The starting design is an antibody Fv that sits against the strands and a helix of a phage protein from Erwinia tracheiphila.

Target: MPAKLLMKEILQVTPDSKAELVIWEVDPAVKTSNHKYKYRLAYIVSNTCVVRYDNEAGKGDHKHIGDTEVKTIFTTVQQLLKDFWTDVKIFQR

Starting design: VH: QVQLVESGGGLIQPGGSLRLSCAVSGFSLSLVFMTWVRQAPGKGLEWVSVIDTDGSTNYADSVVGRFTISRDNSKNTLYLQMNSLRAEDTAVYYCASSPPSPSGSLHFYYWGQGTLVTVSS VL: DIQMTQSPSTLSASVGDRVTITCRASQSTDTKVAWYQQKPGKAPKLLIYDDRILRSGVPSRFSGSGSGTEFTLTISSLQPDDFATYYCQQSDSSYRVTFGQGTKVDIK

This is the structural model for those sequences.
Amino acid sequence: MPAKLLMKEILQVTPDSKAELVIWEVDPAVKTSNHKYKYRLAYIVSNTCVVRYDNEAGKGDHKHIGDTEVKTIFTTVQQLLKDFWTDVKIFQR
Amino acid sequence: QVQLVESGGGLIQPGGSLRLSCAVSGFSLSLVFMTWVRQAPGKGLEWVSVIDTDGSTNYADSVVGRFTISRDNSKNTLYLQMNSLRAEDTAVYYCASSPPSPSGSLHFYYWGQGTLVTVSS
Amino acid sequence: DIQMTQSPSTLSASVGDRVTITCRASQSTDTKVAWYQQKPGKAPKLLIYDDRILRSGVPSRFSGSGSGTEFTLTISSLQPDDFATYYCQQSDSSYRVTFGQGTKVDIK
Repeated sequence: MPAKLLMKEILQVTPDSKAELVIWEVDPAVKTSNHKYKYRLAYIVSNTCVVRYDNEAGKGDHKHIGDTEVKTIFTTVQQLLKDFWTDVKIFQR
Repeated sequence: QVQLVESGGGLIQPGGSLRLSCAVSGFSLSLVFMTWVRQAPGKGLEWVSVIDTDGSTNYADSVVGRFTISRDNSKNTLYLQMNSLRAEDTAVYYCASSPPSPSGSLHFYYWGQGTLVTVSS
Repeated sequence: DIQMTQSPSTLSASVGDRVTITCRASQSTDTKVAWYQQKPGKAPKLLIYDDRILRSGVPSRFSGSGSGTEFTLTISSLQPDDFATYYCQQSDSSYRVTFGQGTKVDIK
């Protein structure tokens, strides 16, 4: 089955930062994630990605905050987006 | 590539009912805020209703109790059910979308072309 | 609800003029303002969001400023494509939305 695009956006957050959001519904499910969504959400400040959520690296659902990699628990795409924006907000402090 | 297309407008008598549709392509409408905004002929923009990503809704005081916003995620389509229509509901109805953002504010990035609703005897 | 009052309602300007449109909120809030351009027979187009962030593709002659209760859209050097009606817009924490009544920018 072909992948279905659910979101592809580039949103300016500040003059020097942006969010790049790509979310697909895929069949078959992404290996190691046990659900039908494939995503990469990135917050980029002056060309450096400082927050990233993805499940594409064979590591399952996880996030990067600076140099720190942490496994995440996937529930819904809506909650994924909320979690991403929460970390972006924290980083902006 | 993103497209919002409204339909279902037309001429209706006061007290009647009409359902508007907004067909969405290029993104999943369940991941963003979807909104109806109307504009009476020669007048400014008036917000009508919003549906949040979690399905919760809100309405302008002028339409609450008469209009219902809803969506069908499998068809990627937004609806506005309009009941007990009045002459002052005559307007072009736009659908619009806002992705969630860290500011918490709604900013409507995409708009449809609008569909005209005329409520007249 | 927060009322958004634009001024002026109408202005006449020439190509090259600096144009300033003001939007005043009825109460102070932490929410951010958006600005839209609308030409006759067309849907509004988002120009500026979060008070001052230009949407990609919007010319740099457009700028936004303000905070609290007073917000401003400025066009630094008016171009022929800029004759249109402009609206400010806010949303509150319950996602209720209000627009200003609009400012029509006419050719002098």

Every structure and binding effect described here is predicted by computation, not measured. Binder residues are marked HC (heavy chain) or LC (light chain) and numbered sequentially along each chain; unmarked residues are the target's.

In CDR-H1, HC Ser28 pairs its backbone with Leu6, HC Ser30 hydrogen-bonds to Gln78, and HC Leu31 nestles among Leu6, Met7, Val77 and Gln78. In CDR-H3, HC Pro99 and HC Tyr109 rest on Leu11, HC Tyr110 hydrogen-bonds to Glu9, and HC Pro102 meets Trp85 and Lys89 on the helix. LC Tyr49 and LC Ile53 lie against Gln12. Each trial modifies the best design so far, the incumbent, and its changes are kept only if they improve on it.

Problem 1. What does HC Ser28→Ile do in CDR-H1?

Solution. It comes out far behind in the prediction. The serine lies against Leu6 and shares a backbone hydrogen bond with it, whereas the variant cannot be placed reliably on the target. A bulky, branched side chain may obstruct that close backbone approach.

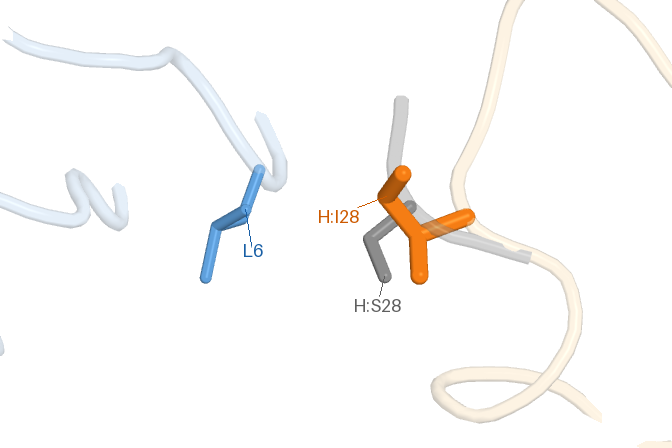
HC Ser28→Ile beside Leu6, with the old side chain gray, the new one orange and the target blue. In every panel, a dashed line is a polar contact in that particular model; only those that persist from model to model count as bonds in the text.

Problem 2. How does HC Ser101→Pro + LC Ile53→Tyr fare?

Solution. The pair is far inferior by the score. HC Ser101 only grazes Trp85, while LC Ile53, in CDR-L2, covers Gln12, Thr14 and Pro15. No dependable arrangement emerges for the variant, so either a stiffened CDR-H3 or an oversized ring could be responsible.

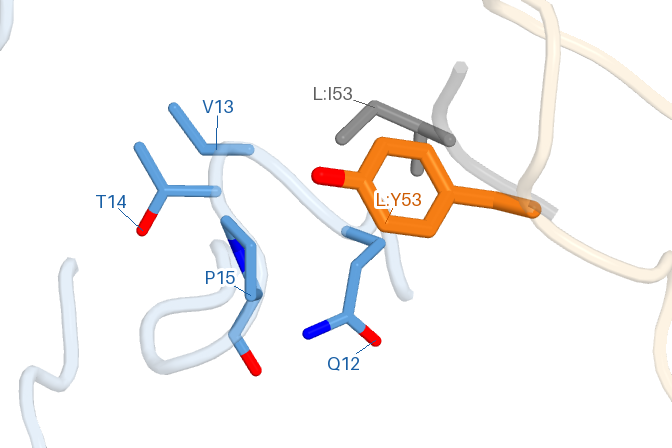
LC Ile53→Tyr with target Gln12, Val13, Thr14 and Pro15.

Problem 3. What follows from HC Phe27→Leu + HC Pro99→Phe?

Solution. These changes are predicted to stabilize the complex, and both enter the incumbent. HC Leu27 settles against Met7, where the old ring merely brushed Leu6. HC Phe99 keeps the Leu11 contact and extends along the strand to Met7 and Glu9. Elsewhere, HC Leu31 reaches Leu81 and HC Pro102 leans on Lys89. Fuller nonpolar coverage probably helps, though neither change can be credited alone.

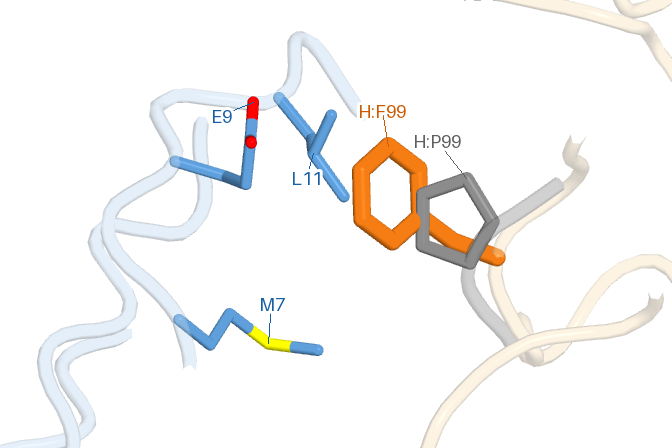
HC Pro99→Phe with target Met7, Glu9 and Leu11.

Problem 4. What is the effect of HC Ser101→Arg in CDR-H3?

Solution. It is about level by the score, so serine stays. Arginine exchanges a faint touch on Trp85 for a hydrogen bond to the Gln12 backbone, while LC Ile53 gains Val13 and loses Pro15. The bond may only repay the cost of immobilizing a long side chain.

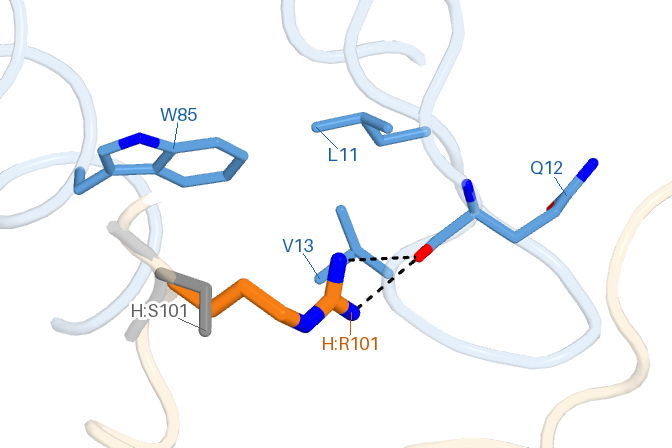
HC Ser101→Arg with target Leu11, Gln12, Val13 and Trp85.

Problem 5. How does HC Gly26→Phe + HC Tyr109→Ile compare with the incumbent?

Solution. The prediction is roughly a tie, and neither change is kept. HC Phe26 skims Leu5 just as glycine did, and HC Ile109 retains little of the tyrosine's contact with Leu11. That contact seems dispensable, at least in this pairing.

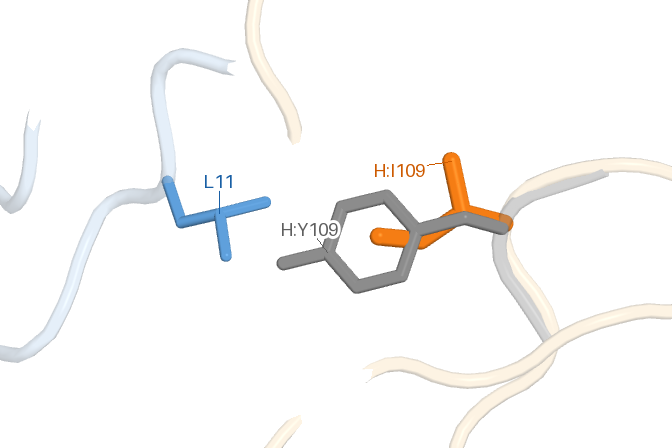
HC Tyr109→Ile with target Leu11.

Problem 6. What happens with HC Leu27→Glu + LC Tyr49→Asn?

Solution. The variant comes out behind in the prediction. Glutamate gives up Met7 and brings a negative charge near Glu9. In the framework, the shorter asparagine loses the tyrosine's packing against Gln12 and the hydrogen bond to its backbone. HC Leu31 also leaves Leu81. Repulsion and lost packing plausibly both contribute.

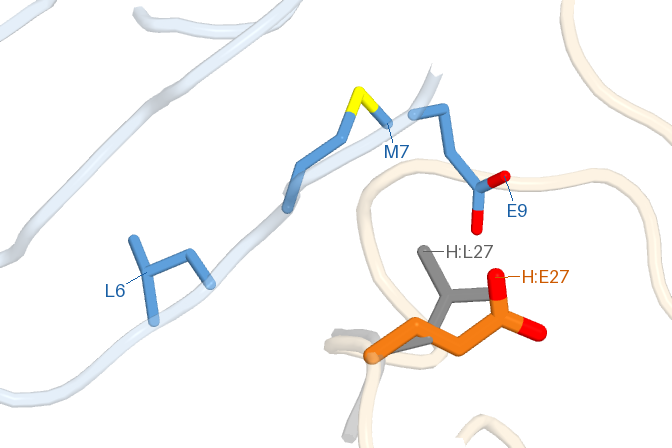
HC Leu27→Glu with target Leu6, Met7 and Glu9.

Problem 7. What comes of HC Phe99→Tyr + HC Tyr109→Phe, which adds one hydroxyl and removes another?

Solution. It is predicted to destabilize the complex greatly. Both rings keep their packing, and HC Tyr99 even adds a hydrogen bond to Glu9, so the contacts do not explain the result. Partly burying the new hydroxyl might cost more than the bond returns.

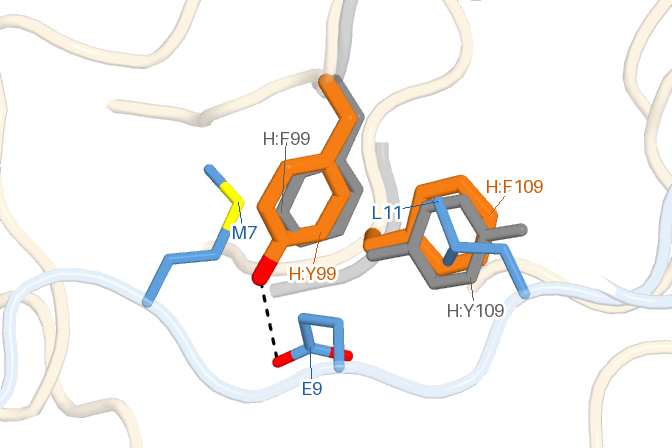
HC Phe99→Tyr + HC Tyr109→Phe with target Met7, Glu9 and Leu11.

Problem 8. Where does HC Phe99→Pro + HC Ser101→Gly land?

Solution. It comes out about even in the prediction, and the incumbent stands. Proline loses Met7 and Glu9 and hardly reaches Leu11, glycine remains marginal to Trp85, and HC Pro102 stops leaning on Lys89. The contacts leave the tie unexplained: glycine may compensate, or HC Phe99 may matter less than its packing suggests.

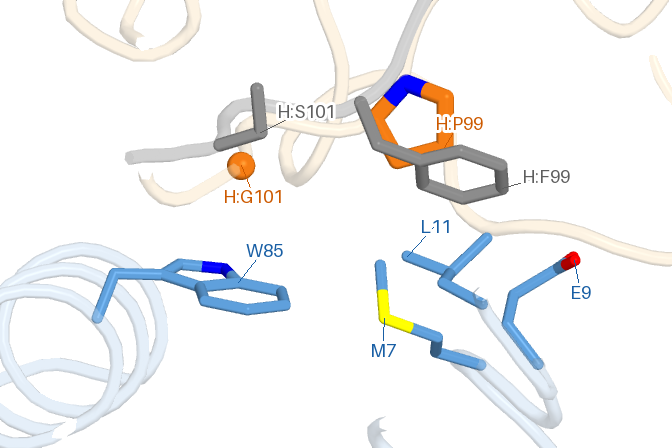
HC Phe99→Pro + HC Ser101→Gly with target Met7, Glu9, Leu11 and Trp85.

Problem 9. What does HC Val32→Arg + HC Pro100→Leu do?

Solution. By the score, it is far inferior. Arginine forms a salt bridge with Glu9 where valine only grazed Met7, but CDR-H1 loosens: HC Leu27 leaves Met7, HC Ser28 loses its backbone bond to Leu6, and HC Leu31 leaves Gln78. HC Leu100 also lacks the proline's backbone hydrogen bond to Trp85. These losses apparently outweigh the new charge pair.

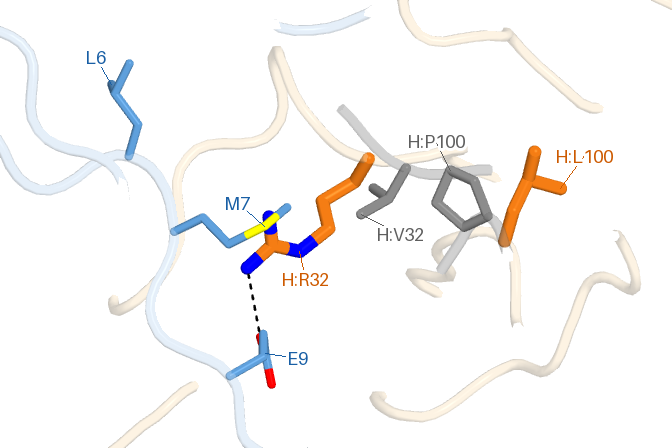
HC Val32→Arg + HC Pro100→Leu with target Leu6, Met7 and Glu9.

Problem 10. How does HC Ser56→Asn + HC Pro100→Glu fare?

Solution. It comes out ahead in the prediction and becomes the incumbent. HC Glu100 preserves the backbone bond to Trp85 and lies against Lys82, which now forms a salt bridge with HC Asp54. HC residue 56 has no lasting target contact before or after. Acidic groups around the helix's lysine are a plausible benefit, although the changes are not tested separately.

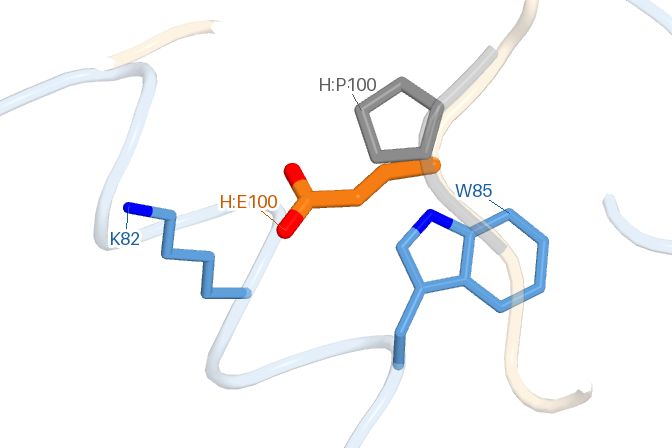
HC Pro100→Glu with target Lys82 and Trp85.

Problem 11. What results from HC Gly26→Ser + HC Phe99→Tyr?

Solution. A large destabilization is predicted. HC residue 26 makes no steady contact either way. Tyrosine again keeps the ring's packing and bonds to Glu9, while HC Ser30 loses its backbone bond to Gln78. Two large setbacks now share HC Tyr99, casting suspicion on its hydroxyl without isolating it.

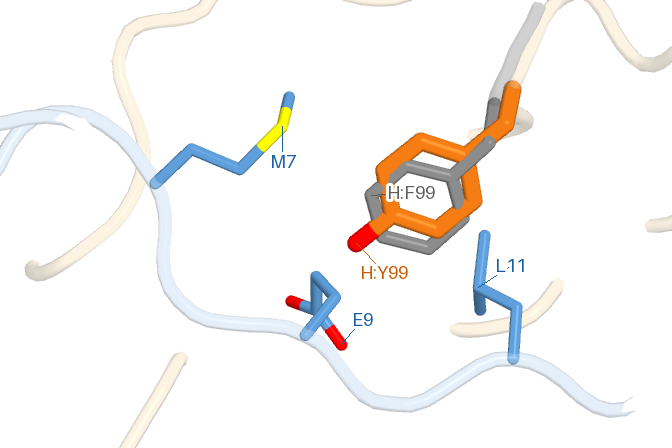
HC Phe99→Tyr with target Met7, Glu9 and Leu11.

Problem 12. What is the effect of HC Tyr109→Trp?

Solution. It falls far behind in the prediction. Tryptophan rests on Leu11 as tyrosine did, and LC Ile53 loses Pro15, which seems too little to explain the drop. The larger ring may disturb the way the two chains sit together on the target.

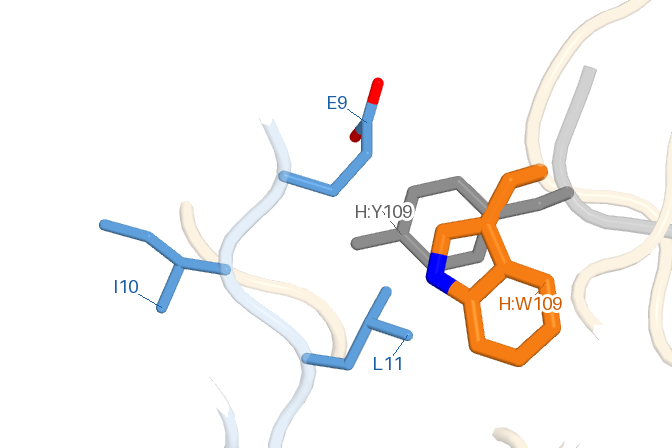
HC Tyr109→Trp with target Glu9, Ile10 and Leu11.

Problem 13. What happens with HC Asp54→Pro + LC Ile53→Gln?

Solution. The variant is far inferior by the score, and its placement is uncertain. Proline removes the CDR-H2 charge that pairs with Lys82, and glutamine puts a polar group where isoleucine covered Gln12, Thr14 and Pro15. Either could be costly.

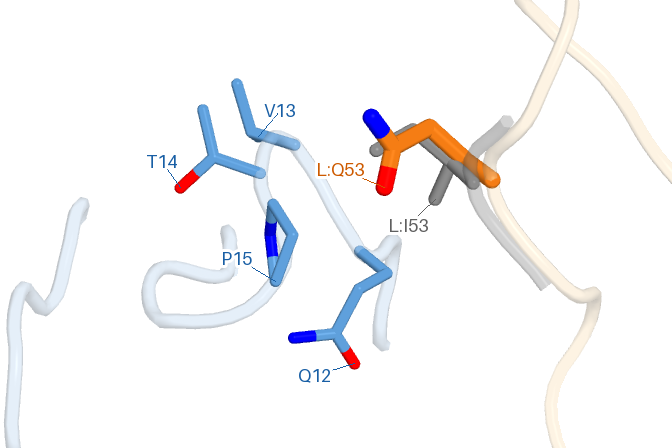
LC Ile53→Gln with target Gln12, Val13, Thr14 and Pro15.

Problem 14. Where does HC Leu27→Gln + HC Thr53→Ser land?

Solution. The prediction puts it far behind. Glutamine leaves Met7 and only brushes Leu6 and Glu9. HC Ser53 still grazes Gln78 but no longer Lys82, and HC Glu100 loses its packing against that lysine. As in trial 6, a polar replacement for HC Leu27 seems ill suited to the methionine, though both trials include a second change.

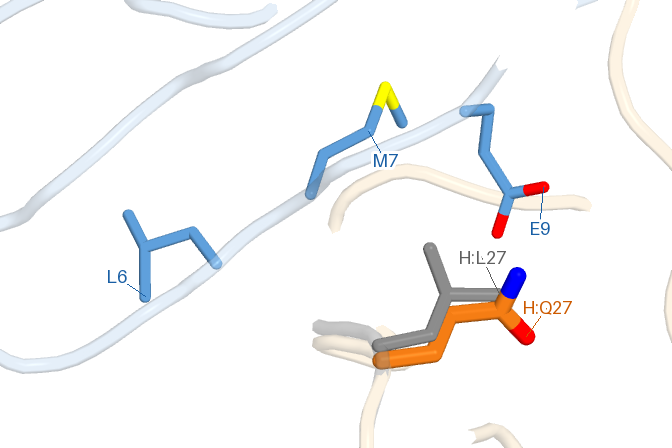
HC Leu27→Gln with target Leu6, Met7 and Glu9.

Problem 15. How does HC Glu100→Gln + HC Tyr110→His compare?

Solution. This pair is predicted to destabilize the complex. Glutamine keeps the backbone bond to Trp85 but gives up the charge and the Lys82 contact. Histidine still hydrogen-bonds to Glu9, without the tyrosine's packing, and HC Ser30 loses its backbone bond to Gln78. Preserving hydrogen bonds at the changed positions appears insufficient.

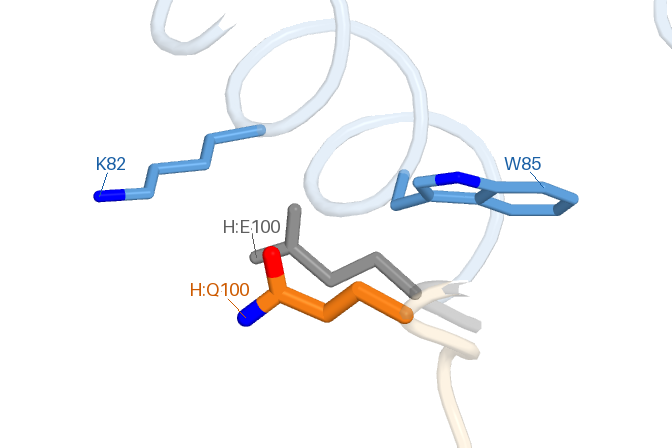
HC Glu100→Gln with target Lys82 and Trp85.

Problem 16. What follows from HC Leu31→Ile + LC Ile53→Thr?

Solution. It is greatly inferior by the score, with no trustworthy model of the complex. HC Leu31 spans strand and helix, touching Leu6, Met7, Val77, Gln78 and Leu81, and branching nearer the backbone may spoil that fit. However, threonine is smaller and more polar than LC Ile53, and every trial replacing that residue has left the placement uncertain.

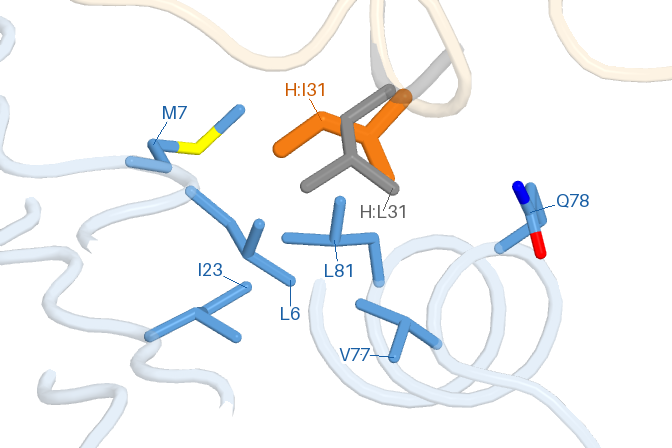
HC Leu31→Ile, overlaid on the earlier design's pose, with target Leu6, Met7, Ile23, Val77, Gln78 and Leu81.

Problem 17. What does HC Ser101→Leu do?

Solution. It is superior by the score and joins the incumbent. Leucine lies against Trp85, which serine scarcely reached, and HC Pro102 gains Val13. The design gives up the HC Ser30 backbone bond to Gln78, along with packing of HC Glu100 against Lys82 and LC Ile53 against Pro15. Since arginine here made little difference, the benefit probably comes from nonpolar contact with the indole ring rather than size alone.

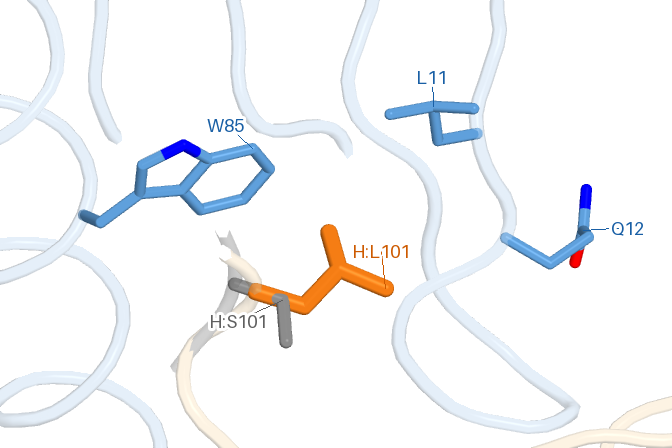
HC Ser101→Leu with target Leu11, Gln12 and Trp85.

The best design carries HC Phe27→Leu + HC Ser56→Asn + HC Pro99→Phe + HC Pro100→Glu + HC Ser101→Leu. It comes out far ahead of the start in the prediction, and its interface is modelled with confidence.

Final design: VH: QVQLVESGGGLIQPGGSLRLSCAVSGLSLSLVFMTWVRQAPGKGLEWVSVIDTDGNTNYADSVVGRFTISRDNSKNTLYLQMNSLRAEDTAVYYCASSFELPSGSLHFYYWGQGTLVTVSS VL: DIQMTQSPSTLSASVGDRVTITCRASQSTDTKVAWYQQKPGKAPKLLIYDDRILRSGVPSRFSGSGSGTEFTLTISSLQPDDFATYYCQQSDSSYRVTFGQGTKVDIK

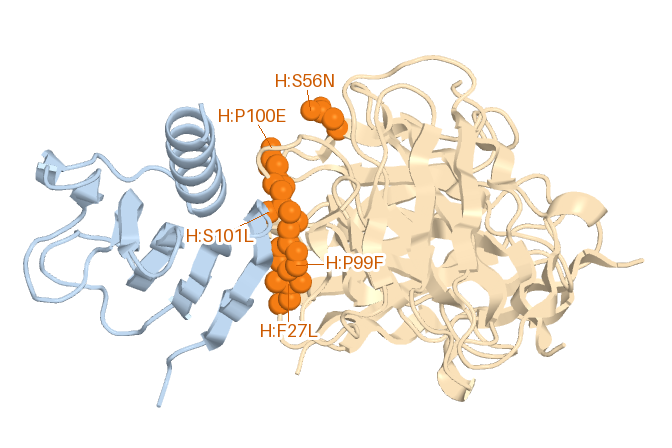
The whole final complex, with the target pale blue, the binder pale orange and side chains that differ from the start as orange spheres.

Along the target's strands, the predictions favor nonpolar coverage: HC Leu27 on Met7, HC Leu31 between strand and helix, and HC Phe99 across Met7, Glu9 and Leu11, although that ring's own contribution is uncertain. They also favor keeping the small HC Ser28 for backbone pairing with Leu6, HC Tyr110 at Glu9, and LC Tyr49 and LC Ile53 around Gln12. On the helix, they favor acidic HC Asp54 and HC Glu100 toward Lys82, with nonpolar HC Leu101 and HC Pro102 against Trp85.

The clearest things to avoid are isoleucine at HC 28 and tryptophan at HC 109, each tested alone. Paired changes also argue against polar residues at HC 27, tyrosine at HC 99 and replacement of LC Ile53. Overall, the predictions favor close-fitting nonpolar side chains and an intact backbone pairing with Leu6 over extra polar bonds to the strands.